The site on small nuclear ribonucleoprotein Sm D3 from Stramenopiles poses a mixed chemical problem. A binder has to satisfy the backbone hydrogen bonds of a strand edge, cover the hydrophobic side chains on either side, and accommodate the charges around them.

Target sequence: TVGVPISLLHEGEGRTVTVELKNGEVYRGHLAESEDSMNCQLSDVVLTQRDGQKAKLELVYVRGSQIKLVILPDILKNSPLLGKV

Starting minibinder, 71 residues: QKIEMSKEQLKKYSELFKYAGEDENGLSIALEKLDENRFLLPIKRGKKIELYLVNSDEEFYEVLKEAKKQQ

In silico complex, binder last:
């Protein structure tokens, strides 16, 4: 079984997430699929480049090794990891 | 374990959480992998950001449970 951090990432599937890469680029889009290695497929993406310019991408595959951090919006409200009240 | 953020870290995390969108009544959690066994967990609740270093699944789970309780 996967550990808790990766399980939380998988709970973000179907939601809009923000991914900062080690190179300083920021991707914001729907998390269509995530892998145990943290590789992520994002759809309907707005890429913000280091100089602040933005590009739109329909589908992006991001390697987990390039990811600095992932921001998951409030998913704890209904998270199976913590159970429902 | 909760760790102190430098002013530079706080500014960076605040800008990233703002870019990602805010939920005034919810939690936003960032996952930052340090190595095979360690993660940094910046957690935004309302306008407050706290930073945690977690070294195991048990610590990760405890941080998440506490954050949900205080929500």
């Amino acid at each position: 079984t996967v550990g808790v951090p990766i399980s939380l990432l998988h709970e973000g599937e179907g939601r809009t997430v923000t991914v900062e890469l080690k190179n300083g680029e920021v991707y914001r889009g729907h998390l269509a699929e995530s892998e145990d290695s943290m590789n992520c497929q994002l759809s309907d993406v707005v890429l913000t480049q280091r100089d602040g310019q933005k590009a739109k991408l329909e589908l992006v595959y991001v390697r987990g090794s390039q990811i600095k951090l992932v921001i998951l919006p409030d998913i704890l409200k209904n998270s199976p990891l913590l159970g429902k009240v | 374990q909760k760790i102190e953020m430098s002013k530079e870290q706080l500014k960076k995390y605040s800008e990233l959480f703002k870019y990602a969108g805010e939920d005034e009544n919810g939690l936003s959690i960032a996952l930052e992998k340090l190595d095979e066994n360690r993660f940094l967990l910046p957690i935004k609740r309302g306008k407050k950001i706290e930073l945690y270093l977690v070294n195991s699944d048990e610590e990760f789970y405890e941080v998440l449970k506490e954050a949900k309780k205080q929500q």

All structures and binding outcomes here are computed predictions, not measurements.

## Trial 1: F39W

If F39W is tested, it is predicted to come out ahead of the starting design. On the binder's second strand, F39 rests against target P5, while W39 also reaches I6 and M38. The larger ring probably covers this hydrophobic patch more fully. W39 is carried forward.

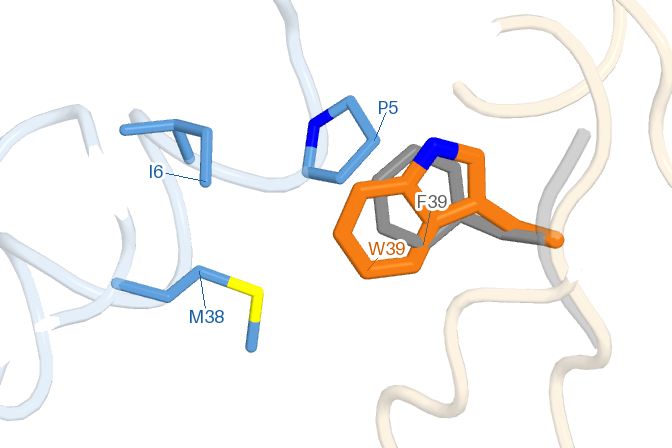
F39W beside target P5, I6 and M38, with the old side chain gray, the new one orange and target residues blue. Dashes in these pictures mark polar contacts in a single prediction; the text follows the consensus of the predictions, so the two can differ.

## Trial 2: Q1G+Y19I

Engineered into the best design so far, Q1G+Y19I tightens predicted binding. Binder position 1 makes no lasting contact either way. In the first helix, I19 keeps target V26 and the backbone hydrogen bond to R28, but gives up tyrosine's packing against T18 and R28 and its hydrogen bond to T48. These losses do not explain the gain, and neither substitution is isolated. Both are kept.

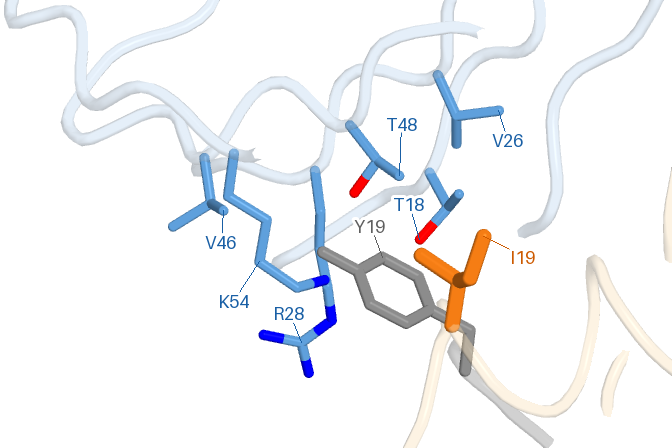
Y19I among target T18, V26, R28 and T48.

## Trial 3: I29L+A30K

For I29L+A30K, predicted affinity falls sharply relative to the best design so far. In the binder's first strand, L29 meets target L8 but loses L76 and the backbone pairing with L72. K30 only grazes target K68 and L69, whereas alanine sat against I71. Losing a strand-favoring branched residue and placing a charge by a hydrophobic surface could both contribute.

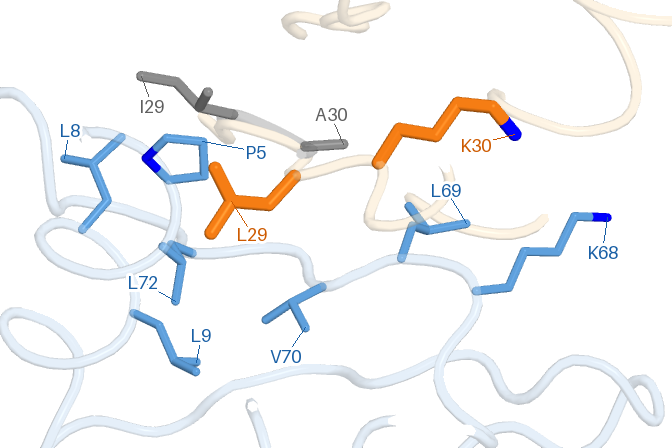
I29L+A30K near target L8, K68, L69 and L72, with the old binder overlaid on the new pose.

## Trial 4: E15R+V63I

The short version for E15R+V63I: better predicted binding. R15, in the binder's first helix, brushes target V26, T48 and Q49, where glutamate had no stable contact. Position 63, in the second helix, stays off the interface. Such light contacts leave the cause uncertain, and the pair is carried forward together.

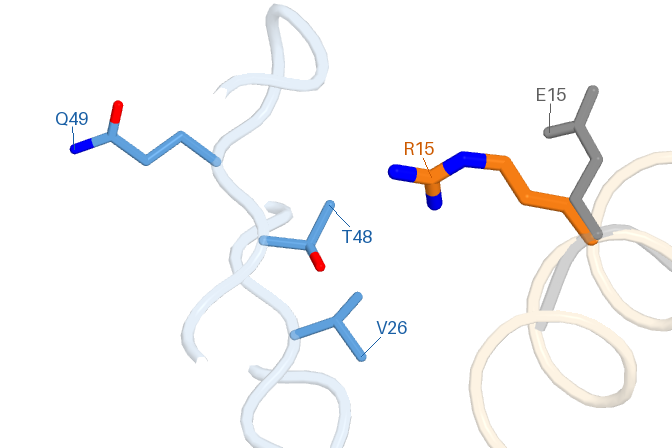
E15R beside target V26, T48 and Q49.

## Trial 5: F17Y+F60K

The F17Y+F60K variant is predicted to bind far less avidly than the best design so far. Binder F17 covers target I71 from the first helix, and F60 covers target V4 and P5 from the second. Neither replacement holds a contact, and the binder sits differently. Added polarity at these hydrophobic patches is a plausible cause.

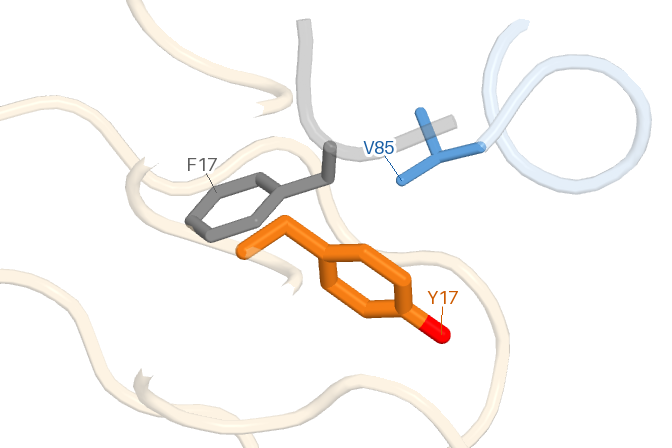
F17Y and target V85, with the old binder overlaid on the new pose.

## Trial 6: L27Y+W39L

Given L27Y+W39L, the variant is expected to fall far short of the best design so far. On the first strand, Y27 retains target L76 and adds backbone pairing with D74. L39 leaves target P5 and M38 for V2, and binder D57 loses its hydrogen bond to target V4. The losses suggest the missing tryptophan matters, though tyrosine may share responsibility.

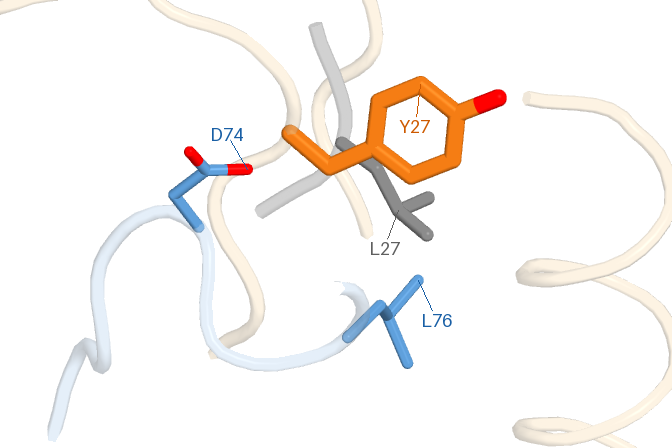
L27Y beside target D74 and L76.

## Trial 7: V54A+F60I

If V54A+F60I is tested, it is predicted to come out about level with the best design so far. Position 54, on the binder's third strand, stays off the interface, and I60 covers target V4 and P5 as phenylalanine does. An aromatic ring seems dispensable there. Neither substitution is kept.

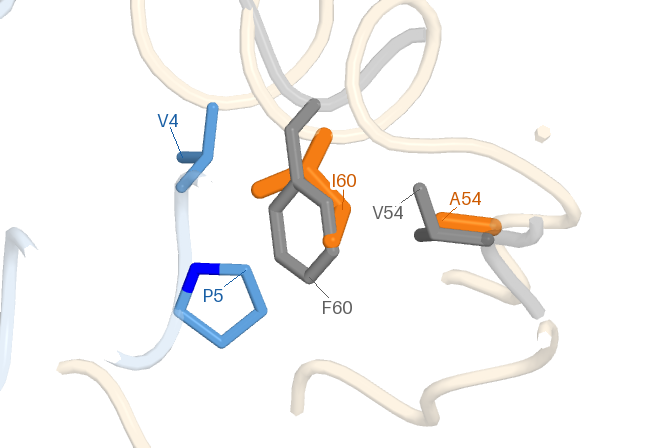
V54A+F60I with target V4 and P5.

## Trial 8: L16V+F17P

Introduced into the best design so far, L16V+F17P loosens modelled binding. V16 keeps target E20 but trades V26 and L69 for I71. P17 still touches target I71, while binder A20 loses that contact and its backbone hydrogen bond to target R28. Proline and valine both suit helices poorly, so the first helix may be distorted.

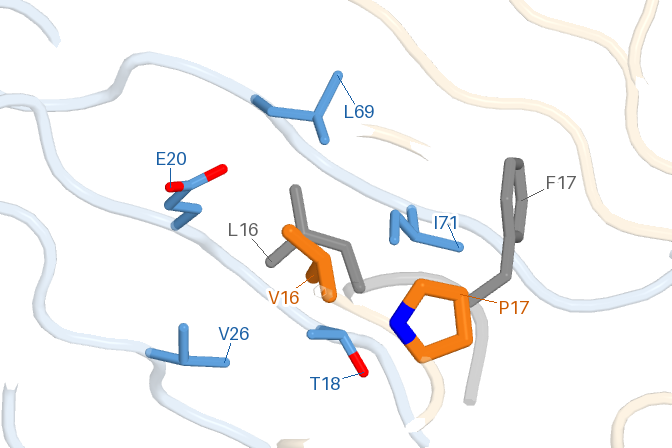
L16V+F17P near target E20, V26, L69 and I71.

## Trial 9: L64I

For L64I, computed affinity falls relative to the best design so far. In the second helix, I64 keeps target L82 and adds L8 and L76. Elsewhere, binder I29 stops packing against target L72, and binder Y61 leaves target V4. Branching near the backbone may shift the helix enough to outweigh the local gains.

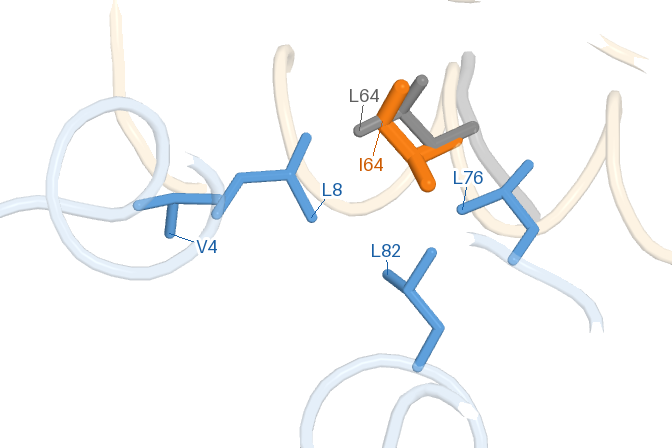
L64I among target V4, L8, L76 and L82.

## Trial 10: F17M+L64I

In short, F17M+L64I is predicted to bind worse than the best design so far. M17 keeps target I71 and I64 keeps target L82, but binder I29 and Y61 lose the same contacts as with L64I alone. Isoleucine could account for the decline, leaving methionine's effect unresolved.

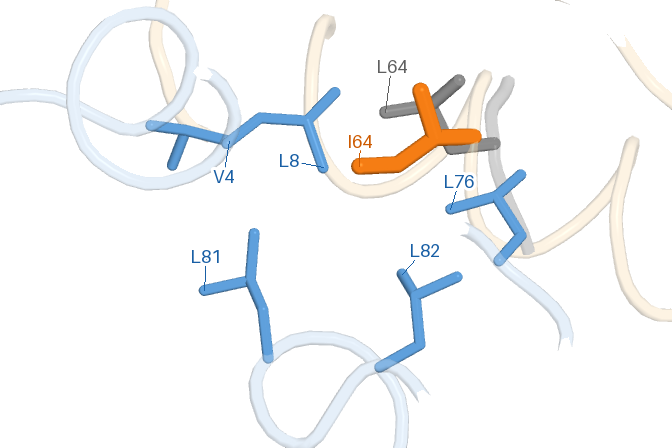
L64I with target V4, L8, L76, L81 and L82.

## Trial 11: W39M

The W39M variant is predicted to bind less avidly than the best design so far. Methionine touches target P5 but not M38, and binder L31 also slips off P5. With phenylalanine also trailing tryptophan, this patch appears to reward a broad ring beyond hydrophobicity alone.

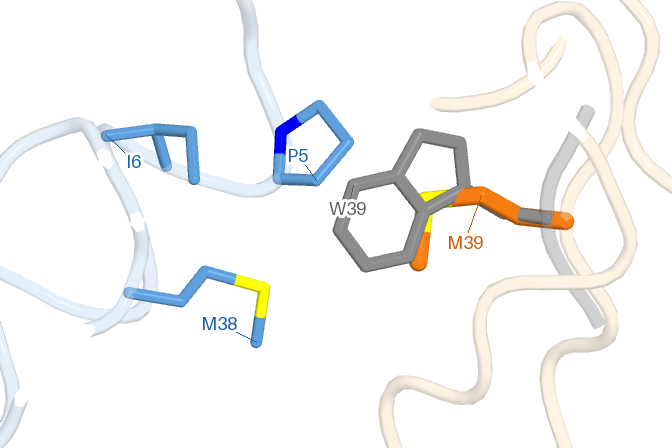
W39M beside target P5, I6 and M38.

## Trial 12: E22T+L27E

With E22T+L27E, binding is expected to fall well short of the best design so far. Binder loop residue 22 loses target P73, strand residue 27 loses target L76, and the binding arrangement changes. A carboxylate is probably a poor partner for L76, although the two effects are not separated.

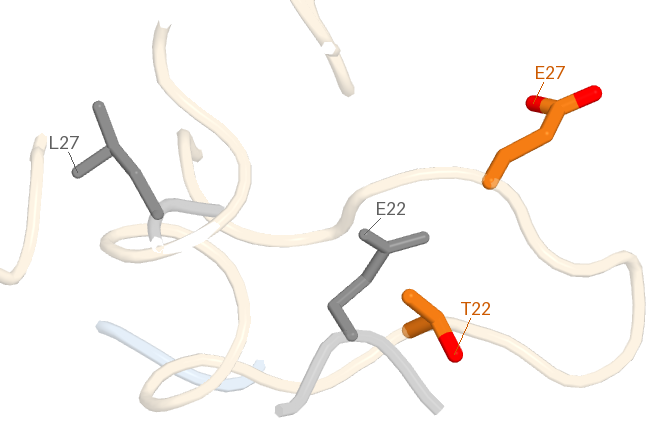
E22T+L27E with the old binder overlaid on the new pose and no target residue near enough to draw.

## Trial 13: L31F+F60K

If L31F+F60K is tested, it is predicted to finish far behind the best design so far. On the first strand, binder L31 pairs with the backbone of target V70 and nestles against P5 and L8, while binder F60 covers target V4 and P5. The variant cannot be placed reliably, so its contacts are unknown. F60K is common to this decline and that of trial 5, but crowding by F31 is also possible.

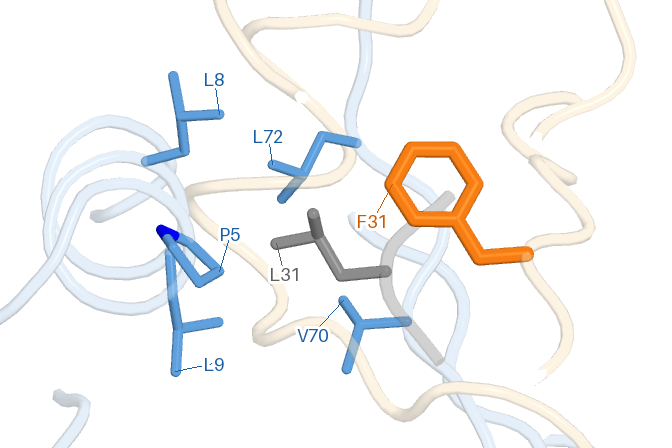
L31F near target P5, L8, L9, V70 and L72, with the variant overlaid on the earlier pose.

## Trial 14: L16F

Built into the best design so far, L16F greatly loosens predicted binding. The first-helix ring keeps target E20 and L69, loses V26, and reaches V19 and I71. It may fit awkwardly against the target's sheet, but the contacts alone do not explain so large a drop.

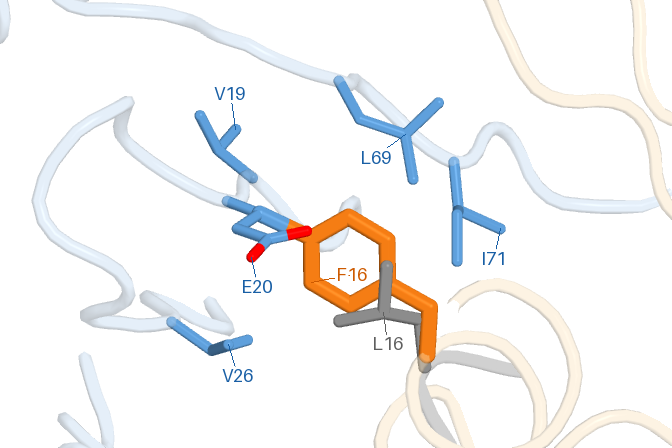
L16F among target V19, E20, V26, L69 and I71.

## Trial 15: A20V

For A20V, predicted affinity drops below that of the best design so far. V20 retains target I71 and the backbone hydrogen bond to R28 but loses T18, and binder I19 leaves target V26. The added bulk probably keeps the first helix from settling as closely.

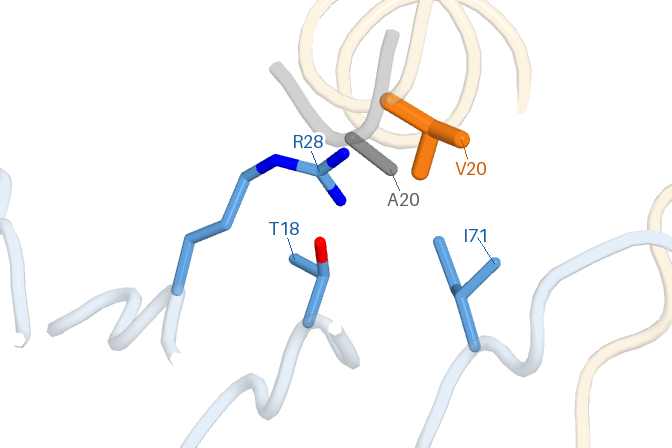
A20V beside target T18, R28 and I71.

## Trial 16: E22V

The short version for E22V: about the same predicted binding. Valine lies against target P73 as glutamate does, suggesting this loop position needs no charge. Binder L27 and S28 gain hydrogen bonds to the backbone of target D74, while binder K68 loses packing against target L76. The substitution is not kept.

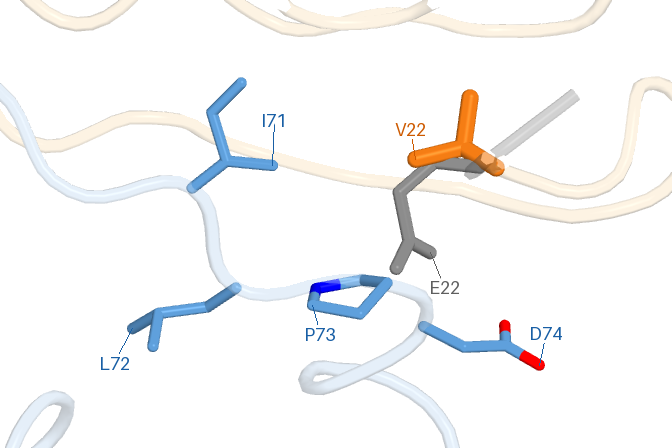
E22V near target I71, L72, P73 and D74.

## Trial 17: K12W

The K12W variant is expected to bind less avidly than the best design so far. In the first helix, tryptophan removes a positive charge near target K68, lies against target E20 and K68, and hydrogen-bonds to E20. These changes look favorable, but binder L16 loses target V26, so the ring may disturb neighboring packing.

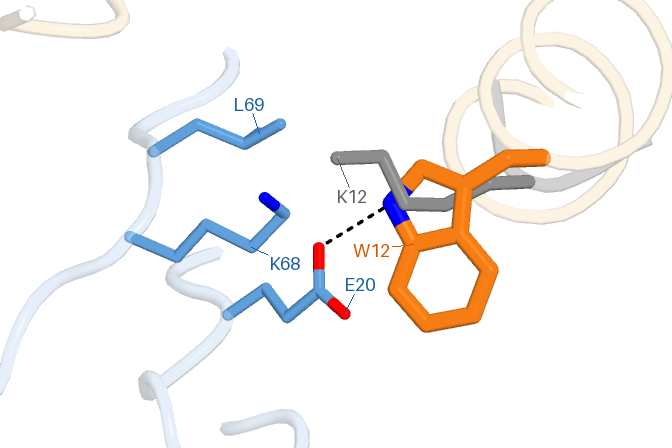
K12W beside target E20, K68 and L69.

## What the target wants

The best design overall carries Q1G+E15R+Y19I+F39W+V63I. It is predicted to bind far better than the start, with a confidently modelled interface.

Final sequence: GKIEMSKEQLKKYSRLFKIAGEDENGLSIALEKLDENRWLLPIKRGKKIELYLVNSDEEFYEILKEAKKQQ

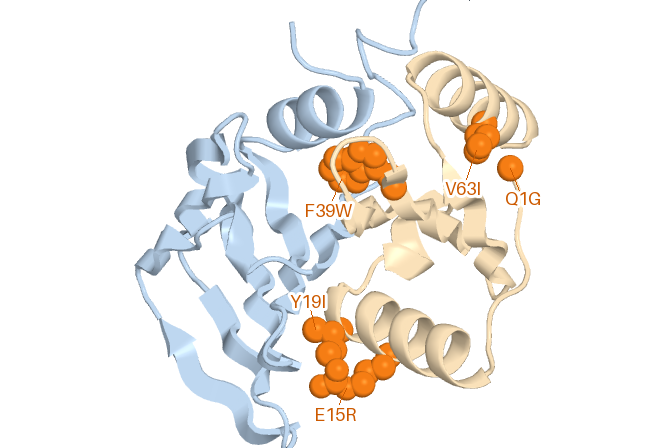
The final complex, with the target pale blue, the binder pale orange and side chains that differ from the start as orange spheres.

The predictions favor a binder strand whose I29 and L31 pair with the backbones of target L72 and V70, with a small A30 against target I71 and a hydrophobic L27 against target L76. On one side, they favor tryptophan at binder position 39 over target P5 and M38, a hydrophobic residue at 60 over target V4 and P5, and leucine rather than isoleucine at 64 against target L82. On the other, the first helix does best with L16, F17 and a small A20 on the target's sheet. Binder R15 and I19 belong to improved pairs, without individual credit.

The predictions disfavor extra bulk at binder positions 12, 16 and 20. Variants with charge at 27, 30 or 60, or proline at 17, also fare poorly, though each carries a second substitution. Added contacts are not enough when they come at the expense of existing packing.